# Mutating a minibinder against a DUF4402 domain-containing protein

The target was a DUF4402 domain-containing protein from a Gemmatimonadota bacterium.

Target sequence: MRLSLKVSAAVLASLSLAGPVAAQTSGSINATALVRQPITISPGQDLDFGIVLQGTPATIASTDAAAGRFDATGTANANVNIDFTLPTNLVNGANNLPIGSWTGCYNQSAAVNSSGCTAIANMAGTTATSFGNVAGAGRLWVFVGATVSPGAAQAVGTYTNTATLTLTYF

Starting minibinder: QSATATIKISATLDENAPELIKRQALIKEAAEEIVRAAGLKVVPARGLIGKAVVKVEDKDGDQDIVTIYFPEQQ

A model of the two together, with the target as the first chain:
């Protein structure tokens, strides 16, 4: 009987057509997300030279108790860039009072401590650091100091401007 | 992923600055004496006219900043 051999060849041909053509119909990619707390910055202390004398420079160091201060919070241990926008003059109407010799430092601990802060080498550039970790809270205190240089005939009055801190996660 | 904030910067030129500087020194000195009389430690800080900043340390070594505001000379 030759029927069984012919049936076996037809079945093998059918199996070969159906089995191996099943193509991969799926793929995957990794999905990742980094969750961080929003950065919050509060003005902690203004940079106030008080009354200054004509012809006499006045300096506030970033380590002084009178240093300007920004109080920042964010994600503990997260990397952050420090950038400043700093004026070259304080202004009173049309009158300018030169300000310069900017200094800065930062502290990542629980305590507001300007005397123990880490110096910022380049106030005109970007400084990379991190938020601290204070019991799971990200803390960053940023201090600034400068020198005002009144001329010998500097016009009387109150001179003002602003210092700007920008913090950016990276 | 960024935040921005500002602080104010100020300085005052006053015709009476030498007398106001003397007044500020006296007020700061008096405030420091009060802090010491309370049994607290005074840590050196720069005094500014119109705003005296006194750094204090308590018996547990905790530090704080006391800012004394006083009006400008008329």
């Amino acid at each position: 009987m030759r029927l069984s051999l012919k049936v076996s060849a037809a079945v093998l041909a059918s199996l070969s057509l159906a089995g191996p053509v099943a193509a991969q119909t799926s793929g995957s990619i990794n999905a990742t997300a980094l969750v961080r707390q929003p950065i919050t910055i509060s003005p902690g202390q203004d940079l106030d030279f008080g009354i200054v004398l004509q012809g006499t420079p006045a300096t506030i160091a970033s380590t002084d108790a009178a240093a300007g201060r920004f109080d920042a919070t964010g994600t503990a241990n997260a990397n952050v860039n420090i950038d400043f926008t700093l004026p070259t003059n304080l202004v009173n109407g049309a009158n300018n009072l030169p300000i310069g010799s900017w200094t800065g430092c930062y502290n990542q601990s629980a305590a507001v401590n300007s005397s123990g802060c880490t110096a910022i080498a380049n106030m005109a550039g970007t400084t990379a650091t991190s938020f601290g970790n204070v019991a799971g809270a990200g803390r960053l205190w940023v201090f600034v100091g400068a020198t005002v240089s009144p001329g010998a005939a500097q016009a009387v009055g109150t001179y003002t401007n602003t210092a700007t801190l920008t913090l950016t996660y990276f | 992923q960024s935040a921005t904030a500002t602080i104010k910067i100020s300085a005052t030129l006053d015709e009476n600055a030498p007398e106001l500087i003397k007044r500020q020194a006296l007020i700061k000195e008096a405030a420091e004496e009060i802090v010491r009389a309370a049994g607290l430690k005074v840590v050196p800080a720069r005094g500014l006219i119109g705003k005296a900043v006194v750094k204090v340390e308590d018996k547990d070594g905790d530090q704080d900043i006391v800012t004394i505001y006083f009006p400008e000379q008329q």

All structures and outcomes described here were predicted by computation at the binding interface, and none was measured.

## 1. Q1N, L13M, R46S and E72D

When we introduced Q1N, L13M, R46S and E72D, what we saw was essentially steady predicted binding. Asn1, at the binder's tip, kept the contacts with target Tyr169. Met13, ending the first strand, reached further than leucine, adding target Leu53, Pro150 and Ala155. Ser46, in the second strand, gave up arginine's contacts with target Thr59 and Ile60 but hydrogen-bonded to Asp64. Binder position 72 had no lasting contact in either form. Gains and losses may have cancelled, and the starting design remained the current lead.

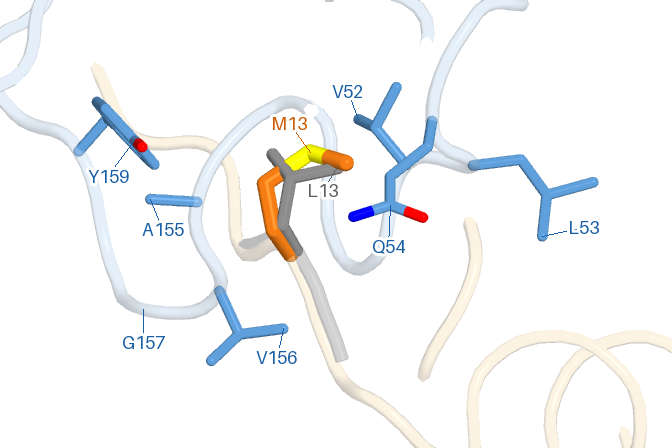
L13M beside target Val52, Leu53, Gln54 and Tyr159, with the old side chain in gray, the new one in orange and target residues in blue. Only one of the repeated predictions is pictured each time, with dashes for its possible hydrogen bonds; the text goes by what most predictions agree on, which may be fewer bonds.

## 2. Q1M and L13F

In the modelled complex, the Q1M and L13F mutant bound less favorably than the current lead. Binder Gln1 had rested on target Tyr169, and Leu13 among target Val52, Val156 and Tyr159. The mutant could not be placed reliably, so no new contacts explained the loss. It was set aside.

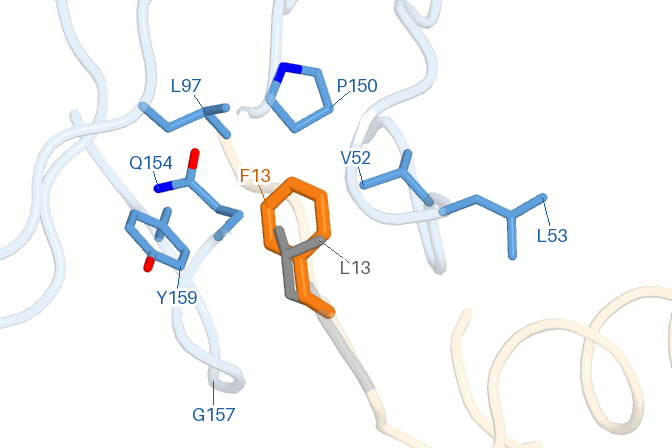
L13F with target Val52, Leu97, Pro150 and Tyr159.

## 3. S10T

On this prediction, S10T made binding scarcely different. Thr10, in the binder's first strand, kept the backbone hydrogen bonds to target Leu47 and Phe49 but lost serine's bond to Asp48. Threonine's branched side chain generally suits strands, which may have offset that loss. The current lead was unchanged.

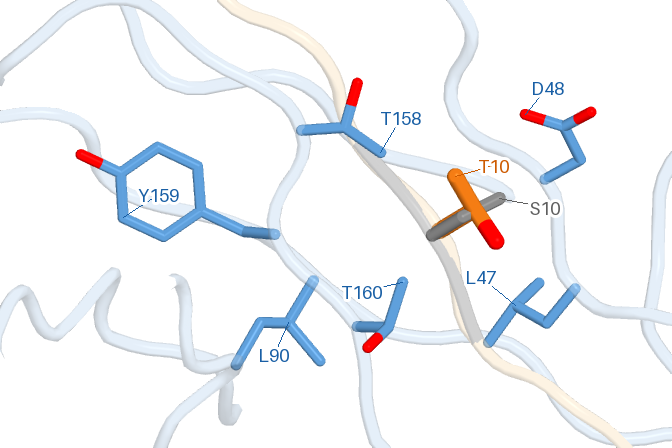
S10T near target Leu47, Asp48 and Thr160.

## 4. Q1M, K8T, K55E and Q63H

Set against the current lead, the mutant carrying Q1M, K8T, K55E and Q63H was computed to be far better. Binder Met1 added packing on target Pro38, while Thr8 retained lysine's contacts with target Asp46 and Leu47.

Larger changes came at the target loop running through Asn113, Ser114 and Ser115. Lys55, in the binder's third strand, had only grazed it, whereas Glu55 hydrogen-bonded to both serines. A carboxylate is well suited to accepting bonds from hydroxyls and backbone amides. His63, in the fourth strand, packed against and hydrogen-bonded to target Asn113, where glutamine had made no lasting contact.

Elsewhere, Gln24 in the binder's helix engaged target Ile51, and binder Lys51 formed a salt bridge with target Asp48. No single mutation could be credited, and all four passed into the new lead.

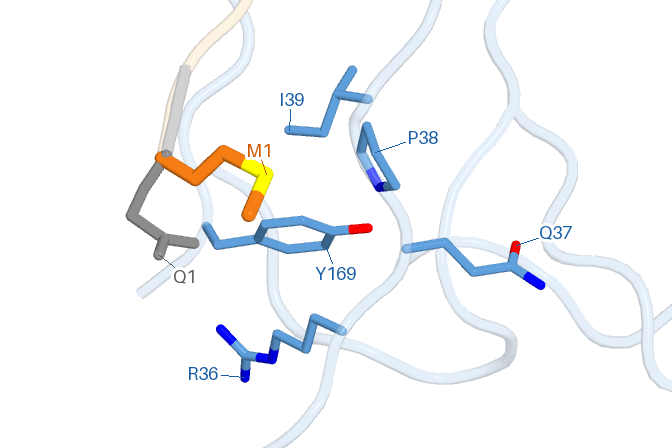
Q1M beside target Pro38, Ile39 and Tyr169.

## 5. S10T

S10T, now made in the new lead, seemed to enhance predicted affinity. As before, the binder's backbone bonds persisted and the bond to target Asp48 disappeared. Binder Leu13 also lost packing on target Leu53 and Val156, so the contacts did not explain the gain. Any benefit from threonine's strand preference apparently depended on the surrounding sequence. Thr10 was carried forward.

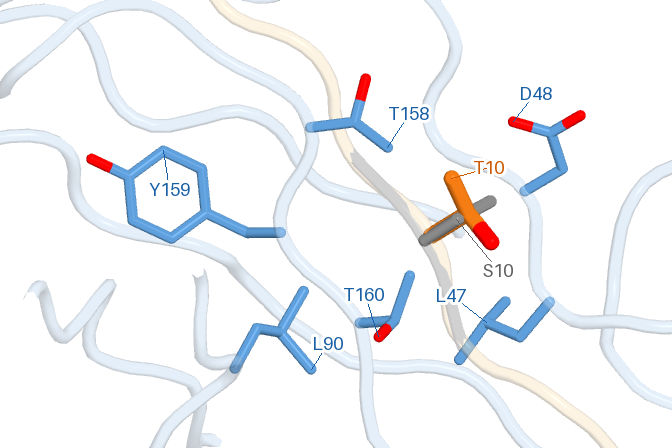
S10T with target Leu47, Asp48, Thr158 and Thr160.

## 6. E55A

Against the target, the E55A mutant was predicted to perform far worse than the current lead. Alanine could not hydrogen-bond to target Ser114 and Ser115 and merely brushed Ala65. Binder Ile21 and Gln24 also let go of target Ile51, outweighing, it seemed, some new packing around binder positions 12 to 14. This single mutation showed the importance of Glu55, probably as an anchor on the serine loop. Glutamate was retained.

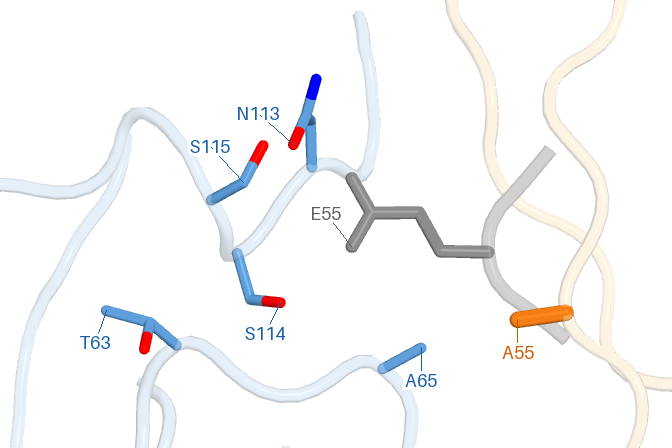
E55A near target Ala65, Ser114 and Ser115.

## 7. I9L and H63Q

Introducing I9L and H63Q gave much looser predicted binding. Ile9, midway along the binder's first strand, had filled a hydrophobic pocket lined by target Leu47, Phe49, Pro87, Leu90 and Trp102. Leucine, which branches further from the backbone, kept most of these contacts but missed Phe49. Binder Gln63 lost histidine's hydrogen bond and packing with target Asn113. Either change could have been responsible, and neither was kept.

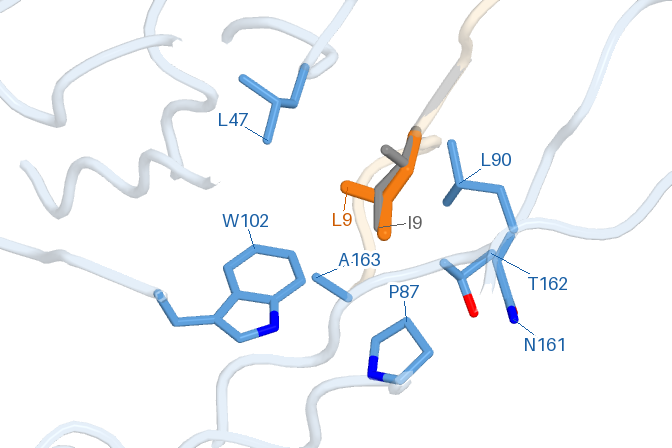
I9L among target Leu47, Pro87, Leu90 and Trp102.

## 8. A3W, A5Y, I9Q and A17F

Modelled with the target, the A3W, A5Y, I9Q and A17F mutant bound far less favorably than the current lead. In the binder's first strand, Trp3 exchanged target Ile41 for Pro38 and Tyr169, while Tyr5 spread onto Pro43 and Phe70. Binder Met1 lost its contacts, perhaps displaced by the tryptophan. Gln9 found backbone hydrogen bonds but lost target Phe49 and Pro87, and placed a polar amide in an oily pocket. Phe17, in the helix, added packing on target Leu53. The extra aromatic contacts did not rescue the mutant, and it was dropped.

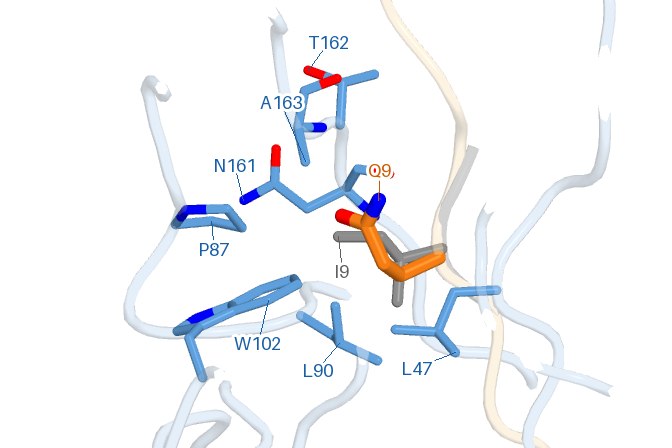
I9Q with target Leu47, Leu90, Trp102 and Ala163.

## 9. M1I and E55T

By this prediction, M1I with E55T made binding much weaker. Binder Ile1 still held target Tyr169 but no longer packed on Pro38. Thr55 lost the bonds to target Ser114 and Ser115, probably because it was too short to reach them. The resemblance to E55A pointed to position 55, although M1I could have contributed. The current lead stood.

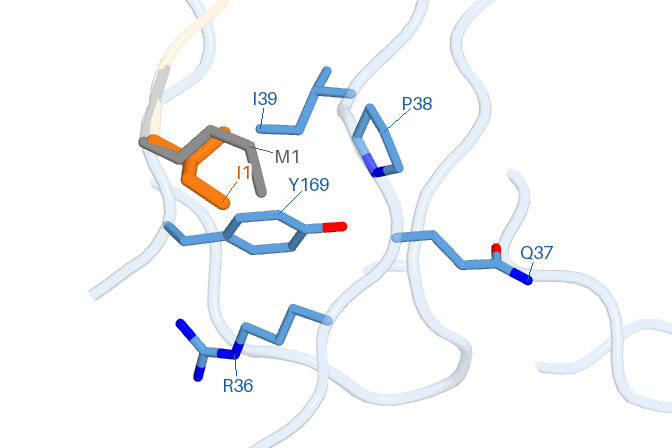
M1I next to target Pro38 and Tyr169.

## 10. I7T, T8Y, L13K and R46V

With the current lead as reference, the I7T, T8Y, L13K and R46V mutant was computed to be far worse. Its position on the target was uncertain, leaving only the old contacts as a guide. Binder Ile7 had packed on target Pro43 and Phe70, Thr8 on Asp46, and Leu13 on Val52 and Tyr159, while Arg46 had formed a salt bridge with Asp64. Putting polar groups at two hydrophobic sites and removing a charge pair were plausible causes. None of the mutations was retained.

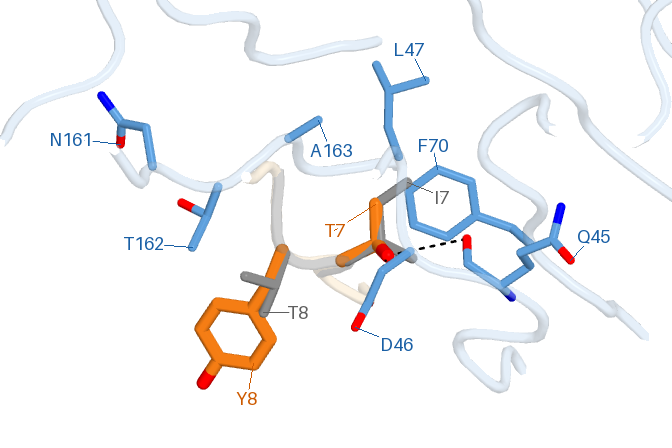
I7T and T8Y near target Asp46, Leu47, Phe70 and Ala163.

## 11. K51R and T67I

K51R with T67I appeared to diminish predicted affinity sharply. Arg51, in the binder's third strand, preserved the salt bridge to target Asp48 and added packing there. In the fourth strand, Thr67 had only skimmed target Gln45, and isoleucine found no stable partner. Meanwhile, binder Ile21 and Gln24 lost target Ile51. The bulkier arginine may have disturbed the helix's seating, but its effect was not isolated. Both mutations were discarded.

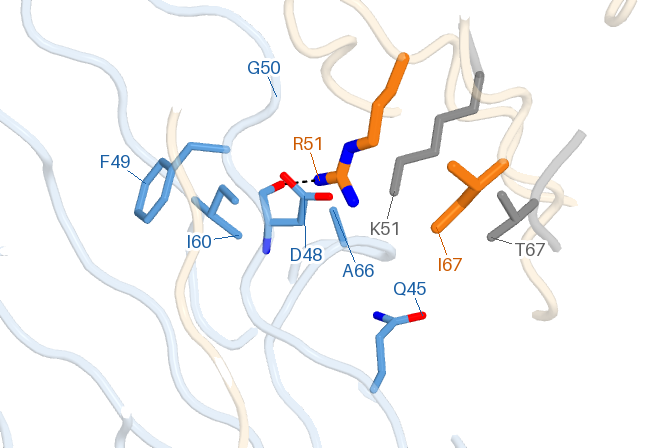
K51R and T67I near target Gln45, Asp48 and Gly50, with the old binder laid onto the new pose.

## 12. T10S and E55K

The T10S and E55K mutant was predicted to perform far worse against the target than the current lead. Both mutations restored starting residues. Binder Ser10 regained its bond to target Asp48, but Lys55, whose amine cannot accept hydrogen bonds, lost the serine loop. Binder Leu20 and Gln24 also parted from target Ile51. The result agreed with the earlier single mutations at both positions, and Thr10 and Glu55 stayed.

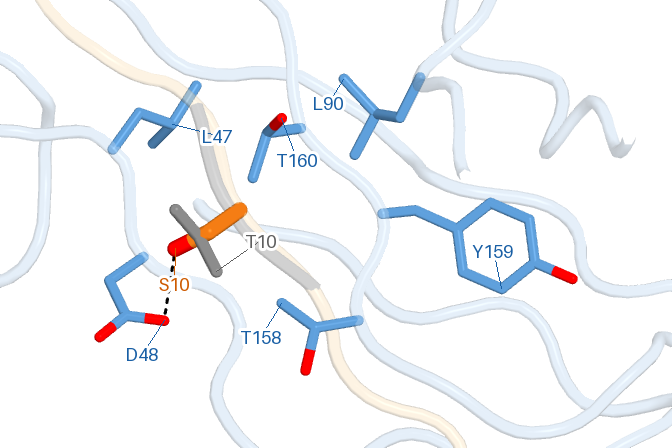
T10S beside target Leu47, Asp48 and Thr160.

## 13. R46Q

When R46Q was introduced, the model showed looser binding. Binder Arg46 had bonded to the backbone of target Thr59, packed on Ile60 and Ala66, and paired with Asp64. The shorter, neutral glutamine kept only Ala66. Serine had been tolerated here in mutant 1, alongside other mutations, while bonding to Asp64, so some polar link to this region may have mattered more than charge itself. Arginine was kept.

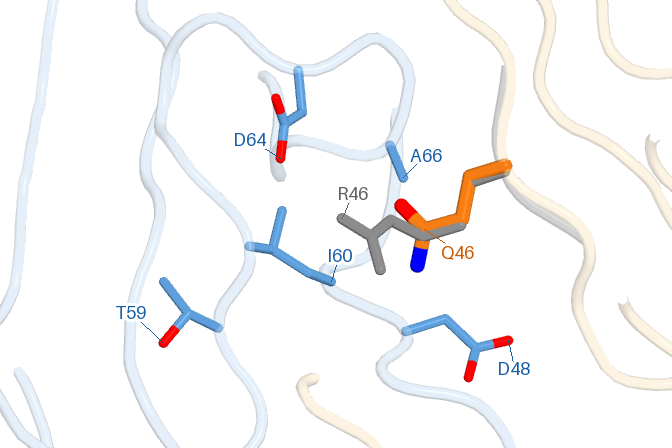
R46Q with target Thr59, Ile60, Asp64 and Ala66.

## 14. T4K, I9N, L20Y and E55Q

In the predicted complex, the T4K, I9N, L20Y and E55Q mutant bound much less favorably than the current lead. Lys4, in the binder's first strand, replaced a hydrogen bond to target Thr166 with packing alone. Asn9 retained only Leu47 among its packing partners in the target pocket. Tyr20 rested on target Ile51 as leucine had. Gln55 still bonded to both target serines and added Asn113, although binder His63 lost its own bond to that residue. The vacated pocket was the likeliest cause, and the mutant was set aside.

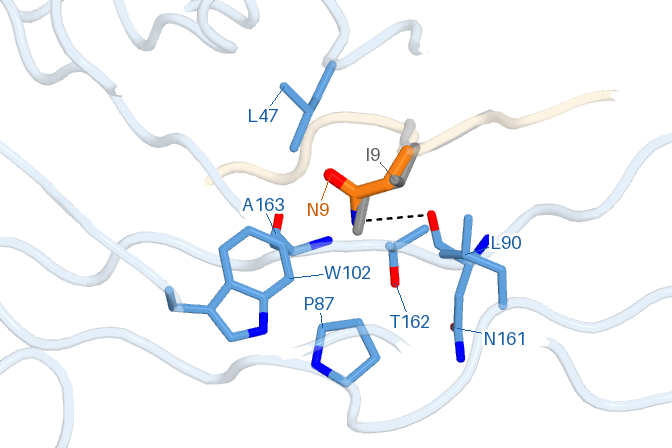
I9N among target Leu47, Leu90, Trp102 and Asn161.

## 15. T10S and K51R

On this prediction, T10S with K51R made binding far weaker. Binder Ser10 and Arg51 both hydrogen-bonded to target Asp48, and the salt bridge survived. However, binder Pro18 lost target Leu53, Ile21 lost target Ile51, and Gln24 lost its backbone bond there. As in mutant 11, closer contact with Asp48 came with a loosened helix, which suggested a poor trade. The current lead was unchanged.

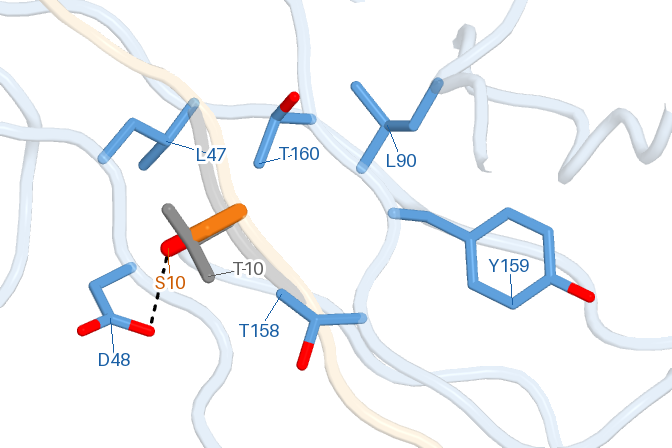
T10S near target Asp48, Thr158 and Thr160.

## 16. L13F and P44S

Compared with the current lead, the L13F and P44S mutant was computed to be better. Binder Phe13 kept leucine's contacts and added target Leu53, Leu97 and Pro150, as though the larger ring filled this hydrophobic hollow more fully. In the second strand, Pro44 had hardly reached target Ala65, whereas serine, able to donate a hydrogen bond, engaged its backbone. Binder Glu55 and His63 gained contacts with target Ser115, while Met1 lost Pro38.

L13F had fared worse in mutant 2, which also carried Met1, so any benefit probably depended on Ser44 or the other mutations acquired since. Both mutations entered the new lead.

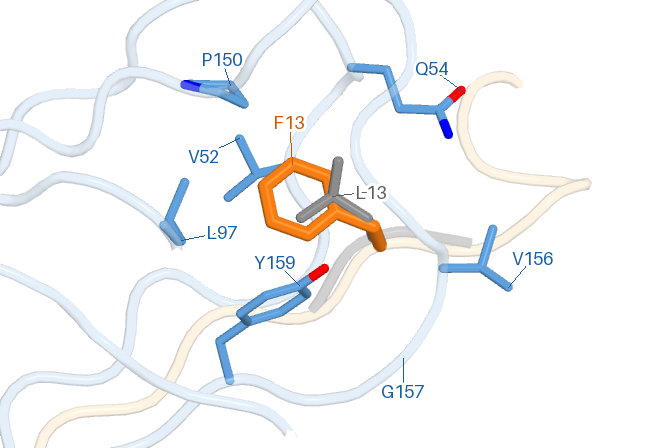
L13F among target Val52, Leu97, Pro150 and Tyr159.

## 17. T12S, D14N, A17R and L20I

T12S, D14N, A17R and L20I together seemed to diminish predicted affinity greatly. Binder Ser12 kept its hydrogen bonds but, lacking threonine's methyl group, no longer packed on target Ile51. Asn14, in the following loop, and Arg17, in the helix, stayed marginal to the interface, while Ile20 still touched target Ile51. Binder Ile9 lost a backbone bond to target Thr160. These modest changes did not fully explain so large a loss, and the mutant was not kept.

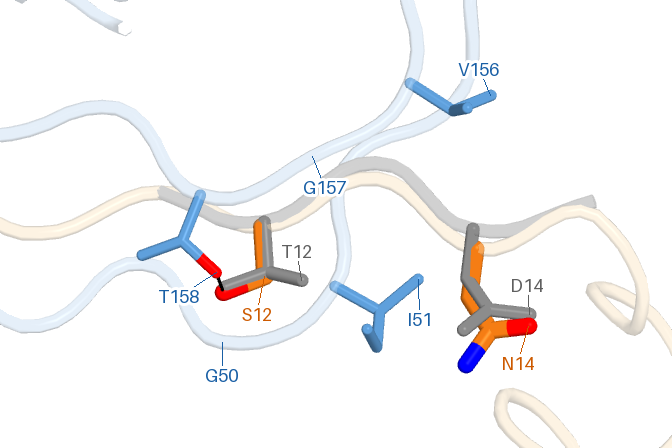
T12S and D14N near target Gly50, Ile51 and Thr158.

## The final design and what the target favored

Mutant 16 was the overall best, with a confidently modelled interface and far better predicted binding than the start. It carried Q1M, K8T, S10T, L13F, P44S, K55E and Q63H.

Final sequence: MSATATITITATFDENAPELIKRQALIKEAAEEIVRAAGLKVVSARGLIGKAVVEVEDKDGDHDIVTIYFPEQQ

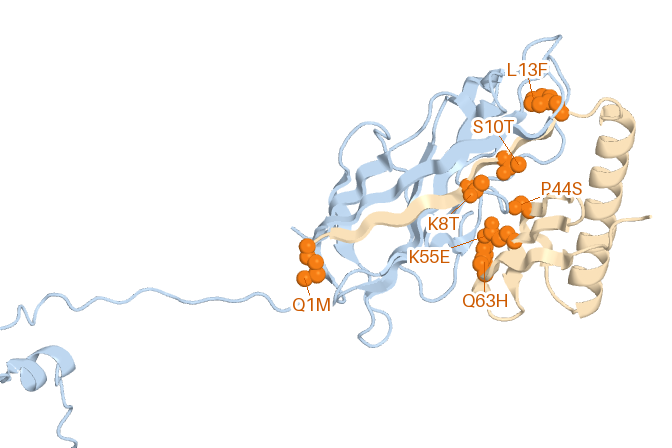
The final complex, with the target in pale blue, the binder in pale orange and side chains that differ from the start as orange spheres.

The predictions favored a first binder strand that paired its backbone with target residues 157 to 169 on one side and 46 to 52 on the other. Along it, the best design used alanine at positions 3 and 5, isoleucine at 7 and 9, threonine at 10 and 12, and phenylalanine at 13. Beyond that strand, the predictions favored Glu55 reaching the target's serine loop, His63 beside target Asn113, Arg46 paired with target Asp64, and Ser44 bonded to target Ala65. Binder Lys51 met target Asp48, while the helix lay against target Ile51 and Leu53.

The clearest changes to avoid, on these predictions, were alanine at binder position 55 and glutamine at 46, each tested alone. Evidence from combined mutations also argued against threonine or lysine at 55, polar residues at 7, 9 and 13, aromatics at 3 and 5, and arginine at 51. Added contacts were no guarantee of better predicted binding, particularly when the helix lost its hold on target Ile51.